The target was the tellurium resistance protein TehB from Sulfurovum sp.

Target sequence: MAIEDKERWNTKYQNKQTPNLPTEIVKEYASFSSGKVALDVACGLGRHSKYLAKQGFKVDALDISSVAISKLQNIENITAIEVDFDTYTLQKEKYDLIVCTYYLERKIFSQMIDALKPNGILIMETFIQHAINEREPSNPLFMLHSGELESFFKKRCEILHIKEWIDSDYQGFKTMKTSMVARKKRE

Starting minibinder, 66 residues: MTLSEQREELIEVLKELVQNIWKKYPGDLAKARKEIRPLVLSIALNSGLFSKAEAEKLVKRAYEQQ

The predicted pose of the binder on its target:
């Protein structure tokens, strides 16, 4: 996934050029969380934050876009905060559930595990590099690779679900995707 | 985790992913290396745990892992 910048994402959110429905993996696996404190990483316009709030979660919704965050103010059970993950550090052992979809920043992988409570749940879904992809990445050095999520997260988590499949992006181009559900191991 | 522990864990992740690439292209050094280099650089640099010089050393180690 290309590195997102604030101005480009502000324009997309102002024009509502992003998906607005929760992903199937979040709908299927949110109930695996034993608690109701959640983090939505790079939340955008808040499709997952809003869904989780309706399921009884108290949600921290974090994004770099001031436009996206402004649209999430004053919603019950959602605390929307503008952050830049290049400089922001997640609070340790705060969350029962973390959702991170269609956003890639490897330096927060370990932080997301640290931010989970013991037995907390991480749900991820995003694009991966593959020859079948019909769009070239803006920076090929920052693409997720086949097997990478499982290899990284199995060190400190139990992998409850892992899948790689051919799909379409929002604009209809073929793309390889991956999804994972992981539970933080005790100790 | 300490930074040292994070670096060691990531090195083990890279070894596993690189081994899978070598298994995918047995006897085809050029094809394997073409996939290995971007994988190692993207993971190592995007992690924030390795300098560019260190990431290049990890690529050299990955080429020798066959």
């Amino acid at each position: 996934m290309a590195i997102e910048d604030k101005e480009r994402w502000n324009t997309k959110y102002q024009n509502k050029q992003t998906p607005n429905l929760p992903t199937e993996i979040v709908k299927e696996y949110a109930s695996f969380s034993s608690g109701k404190v959640a983090l939505d990483v790079a939340c955008g316009l808040g499709r997952h934050s809003k869904y989780l709030a309706k399921q009884g979660f108290k949600v921290d919704a974090l994004d770099i876009s001031s436009v996206a965050i402004s649209k999430l103010q004053n919603i019950e059970n959602i605390t929307a905060i503008e952050v830049d993950f290049d400089t922001y550090t997640l609070q340790k052992e705060k969350y029962d559930l973390i959702v991170c979809t269609y956003y890639l920043e490897r330096k927060i992988f370990s932080q997301m595990i640290d931010a989970l409570k013991p037995n907390g749940i991480l749900i991820m879904e995003t694009f991966i590099q593959h020859a079948i992809n019909e769009r070239e990445p803006s920076n090929p050095l920052f693409m997720l690779h086949s097997g990478e999520l499982e290899s990284f997260f199995k060190k400190r988590c139990e992998i409850l679900h892992i899948k790689e499949w051919i799909d379409s992006d929002y604009q209809g181009f073929k793309t390889m995707k991956t999804s994972m559900v992981a539970r933080k191991k005790r100790e | 985790m300490t930074l040292s522990e994070q670096r060691e864990e990531l090195i083990e992740v890279l070894k596993e992913l690189v081994q899978n690439i070598w298994k995918k292209y047995p006897g085809d050094l050029a094809k394997a290396r073409k996939e290995i280099r971007p994988l190692v650089l993207s993971i190592a640099l995007n992690s924030g745990l390795f300098s560019k010089a260190e990431a290049e050393k990890l690529v050299k180690r990955a080429y020798e892992q066959q």

All structures and outcomes here were predicted rather than measured, and real binding may differ.

The first design carried two binder substitutions, E16->D in helix 1 and I43->Y in helix 2, and scored far below the starting parent. E16 had hydrogen-bonded to target S151 and formed a salt bridge with K154, while I43 had rested against target R106, H145 and E148. The binder could no longer be placed reliably; aspartate may have been too short, or tyrosine too bulky.

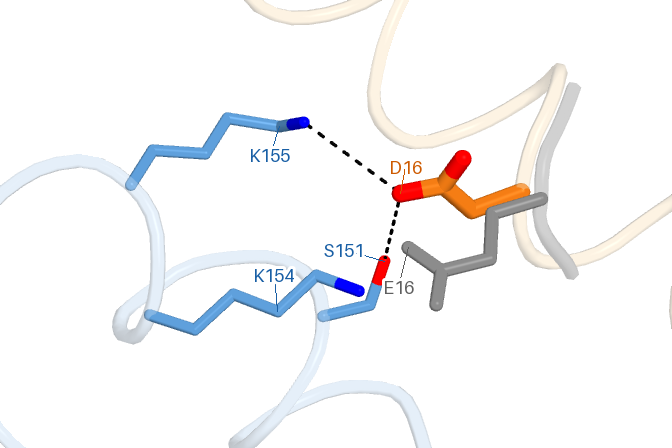
Binder E16->D beside target S151, K154 and K155, with the old side chain gray, the new one orange and target residues blue. Here and below, any dashes link polar atoms that lie close in one sampled model; a bond that most other predictions lack is treated as absent in the text.

With E16->N, P38->A, S42->E and I43->V, predicted affinity was much lower. No convincing binding mode emerged. Asparagine lacked the charge for the salt bridge, and glutamate replaced a small serine that had hydrogen-bonded to target H145, but none of the four could be blamed individually.

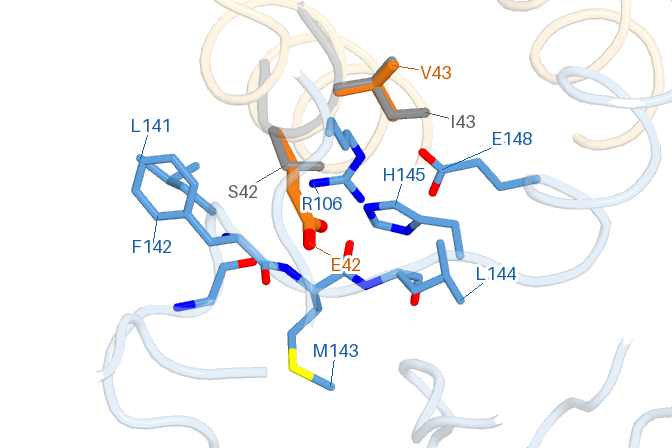
Binder I43->V and S42->E, overlaid on the parent's pose near target R106, L141, H145 and E148.

I43->M alone scored far below the parent. This one substitution left the binder's placement uncertain, although methionine is also hydrophobic. The surface formed by target R106, H145 and E148 seemed to prefer isoleucine's compact, branched shape to a longer, flexible chain.

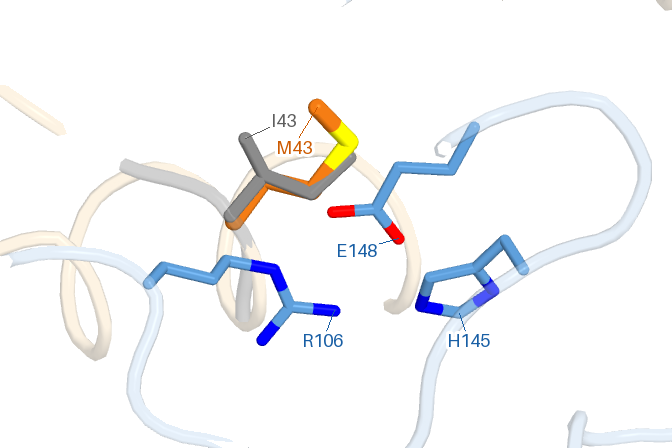
Binder I43->M with target R106, H145 and E148.

Pairing L17->H in helix 1 with L39->Q in helix 2 lowered predicted affinity sharply. L17 had lain against target G147, E148 and S151, and L39 against target H145. The binder now sat differently, with Q39 against target I64 and H17 just grazing it. Making both leucines polar probably removed hydrophobic packing that favored the original site.

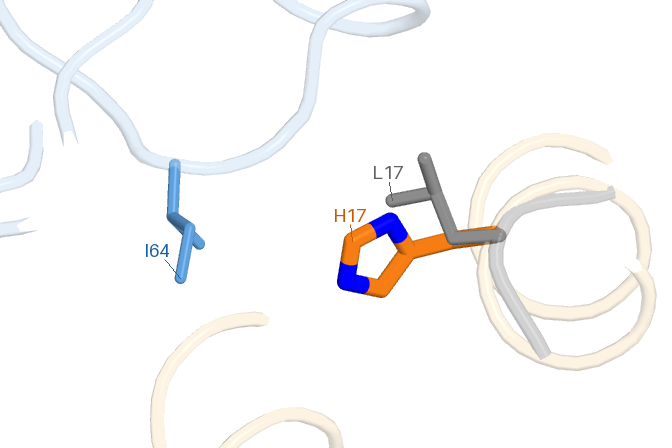
Binder L17->H near target I64, with the parent overlaid on the new pose.

A design combining M1->F, Q6->N, L10->Y and E16->Q came in far below the parent. Binder N6 hydrogen-bonded to target S110, and Y10 reached target R106 as well as F152. However, F1 lost methionine's contact with target R156, and Q16 only brushed target S151 and K154. Those losses, including the salt bridge, may have outweighed the gains.

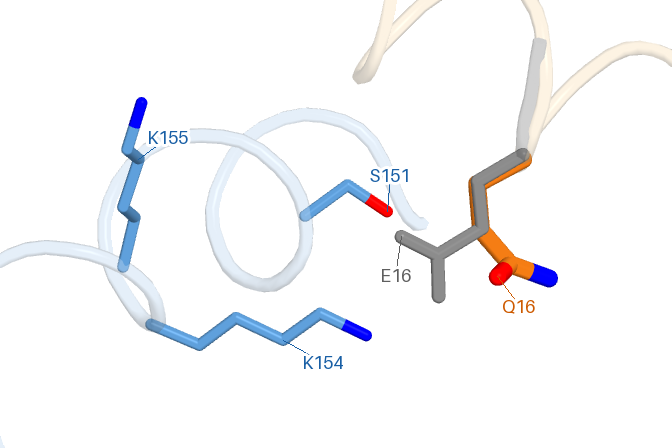
Binder E16->Q with target S151, K154 and K155.

For L17->I, S42->N, N46->Q and R61->E, predicted affinity fell steeply. In the parent, N46 of helix 2 had hydrogen-bonded to target R106 and the K107 backbone and leaned on F142, whereas binder R61 in helix 3 had no lasting contact. The new complex was too uncertain to show which substitution mattered.

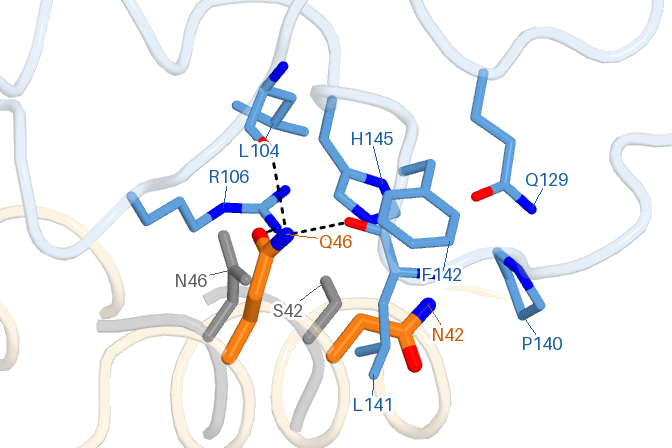
Binder N46->Q and S42->N among target R106, L141, F142 and H145.

E16->Q together with N46->Q scored far lower than the parent, with no dependable placement on the target. One substitution removed the charge facing target K154, and the other lengthened the amide side chain beside target R106. Either could have been responsible.

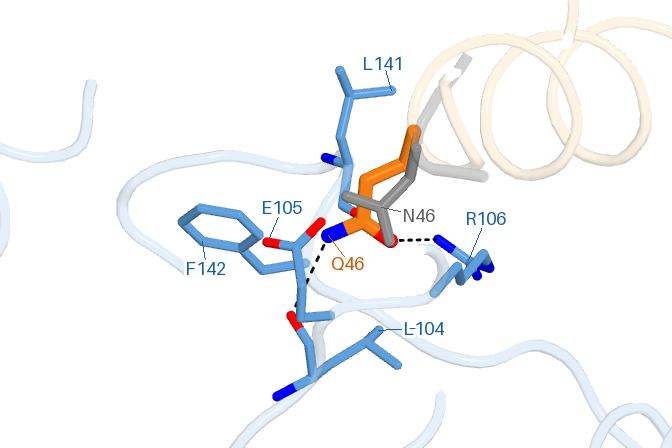
Binder N46->Q near target E105, R106 and F142.

The next design, I43->E with N46->Y, had much lower predicted affinity. Its position was unresolved, so any explanation rested on the parent's geometry: glutamate would have brought a negative charge near target E148, and tyrosine might have crowded target R106.

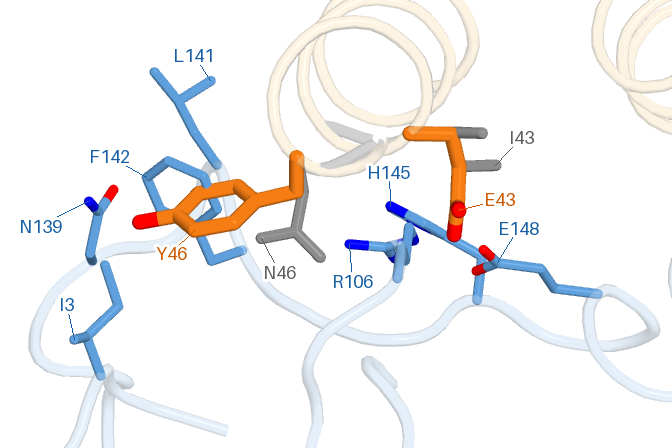
Binder N46->Y and I43->E, overlaid on the parent's pose beside target R106, F142, H145 and E148.

M1->Q, in the binder's N-terminal loop, scored above the parent. Methionine had simply rested on target R156. Glutamine kept that contact and added hydrogen bonds to target S110 and R156, plus one from its backbone to target D114, although binder E9 lost touch with target K155. An amide of similar length apparently suited this polar patch better. This design became the parent.

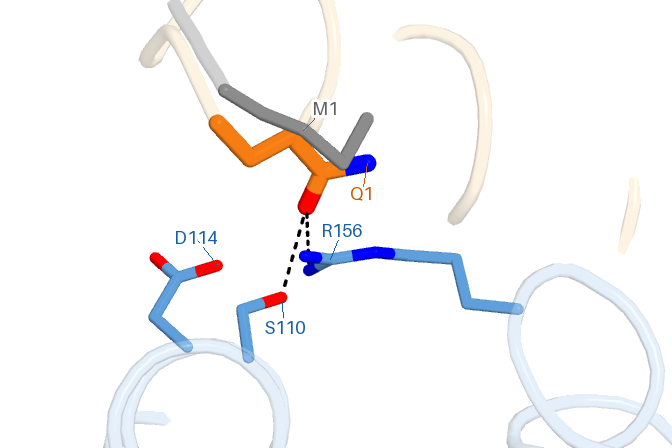
Binder M1->Q with target S110, D114 and R156.

On that background, S42->A lowered predicted affinity. Alanine still touched target L141 but had no hydroxyl to bond with target H145, and neighboring binder I43 also lost its contact with that histidine. Serine's small polar group therefore seemed useful here, and it was retained.

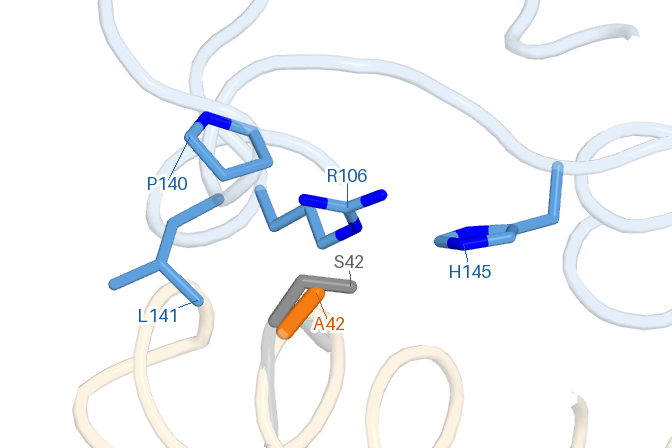
Binder S42->A with target R106, P140, L141 and H145.

Q6->M and K52->E put the next design far below the parent. The binder shifted, and E52 in helix 3 hydrogen-bonded to target S138, where the lysine had lacked a steady partner. Meanwhile, M6 lost glutamine's contact with target S110, Q1 lost its bond to target D114, and both Q1 and E9 stopped packing against target R156. The new bond apparently did not make up for the disturbed N-terminal contacts.

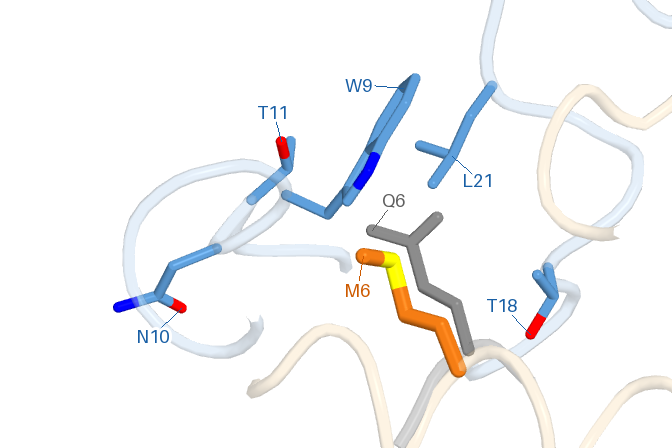
Binder Q6->M with target W9, N10, T11, T18 and L21, the parent overlaid on the new pose.

Predicted affinity was far lower with E12->K, L17->Q, I43->M and N46->Y. No trustworthy complex was found. The design included the methionine that had been damaging alone, and it may also have suffered from a polar residue at binder position 17 or a positive charge near target K155.

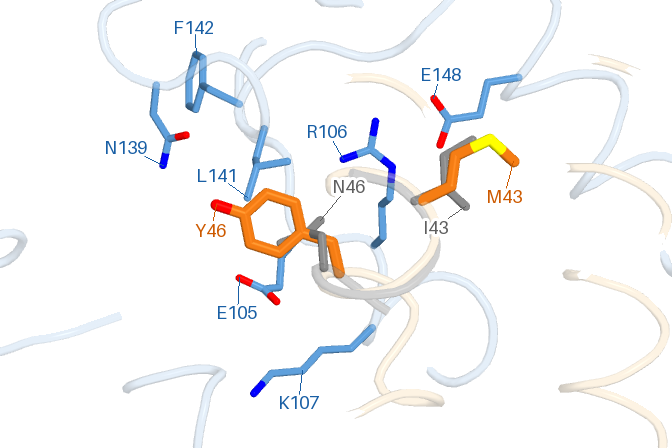
Binder N46->Y and I43->M among target R106, K107, F142 and E148.

P38->L with N46->G, both in helix 2, scored higher than the parent. Proline had only skimmed target H145, whereas leucine packed against it and target P140. Glycine gave up asparagine's hydrogen bonds and lay lightly beside target E105, R106 and K107, while the backbone of binder S42 gained a bond to R106. Binder Q1 lost its bond to target D114. Leucine may have added useful hydrophobic contact, and glycine may have made room for the arginine, but their effects were not separated. Both were carried forward.

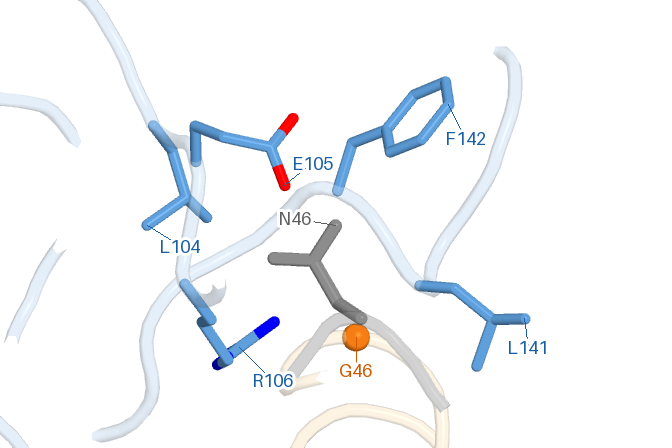
Binder N46->G near target E105, R106, L141 and F142.

The design with L10->I and S47->Y scored below this new parent. Isoleucine kept leucine's contact with target F152. Where serine had hardly reached the target, tyrosine lay against its R106, F109 and F152 and hydrogen-bonded to E148. Yet binder Q1, Q6 and V13 lost packing against target R156, S110 and K155, respectively, so the local gains may have cost contact along the binder's N-terminal stretch.

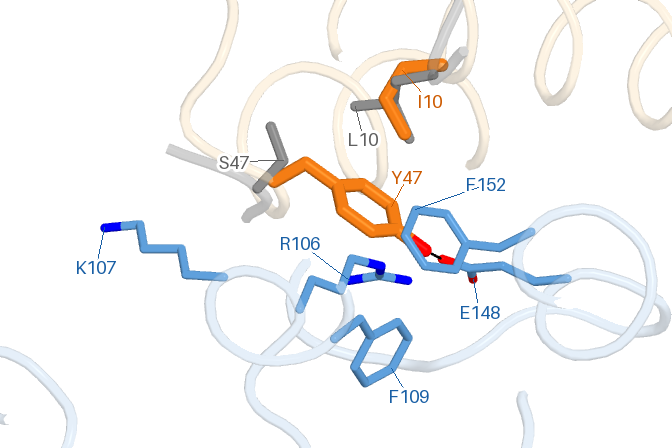
Binder S47->Y and L10->I with target R106, K107, F109, E148 and F152.

Together, T2->S, L29->T, K31->A and L39->M raised predicted affinity, and all four were kept. Only position 39 made steady contact, with methionine resting on target H145 as leucine had. Binder Q1 regained its backbone bond to target D114, and S42 traded its hydrogen bond with target H145 for one to the backbone of target L141. These modest rearrangements did not reveal which substitution helped.

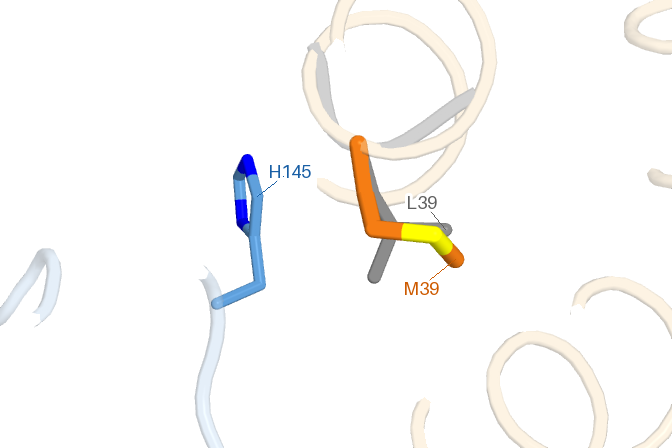
Binder L39->M beside target H145.

That design was the best overall and scored far above the start, carrying M1->Q, T2->S, L29->T, K31->A, P38->L, L39->M and N46->G.

Final sequence: QSLSEQREELIEVLKELVQNIWKKYPGDTAAARKEIRLMVLSIALGSGLFSKAEAEKLVKRAYEQQ

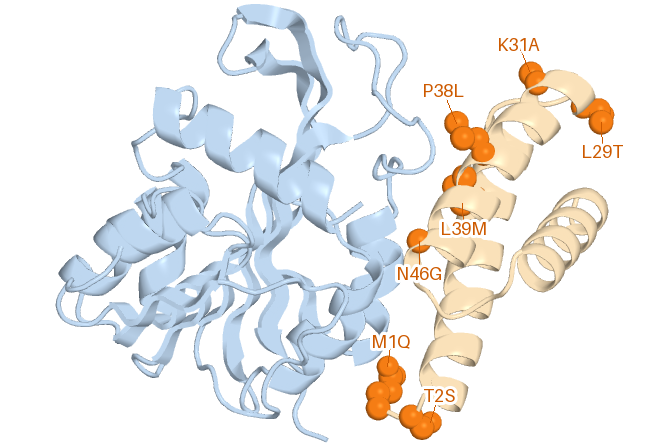
The final complex, with the target pale blue, the binder pale orange and side chains that differ from the start as orange spheres.

The predictions favored a binder with a hydrophobic center on two helices and polar contacts around it. At the N terminus, they preferred glutamine at position 1, bonding to target S110, D114 and R156, with binder Q6 and E9 alongside. In helix 1, the best design retained aliphatic L10, V13 and L17 against the target surface from G147 to F152, and a negatively charged E16 reaching target K154 and K155. In helix 2, the predictions favored hydrophobic residues at 38 and 39 over target H145, a small hydroxyl-bearing serine at 42, and isoleucine at 43 against target R106 and E148. Glycine served at 46, at least when paired with L38.

The clearest things to avoid were methionine at binder position 43 and alanine at 42, each of which lowered predicted affinity alone. The predictions also disfavored designs that replaced E16, made position 17 polar, put glutamine or tyrosine at 46, or put tyrosine at 47, although those substitutions were only ever tried alongside others.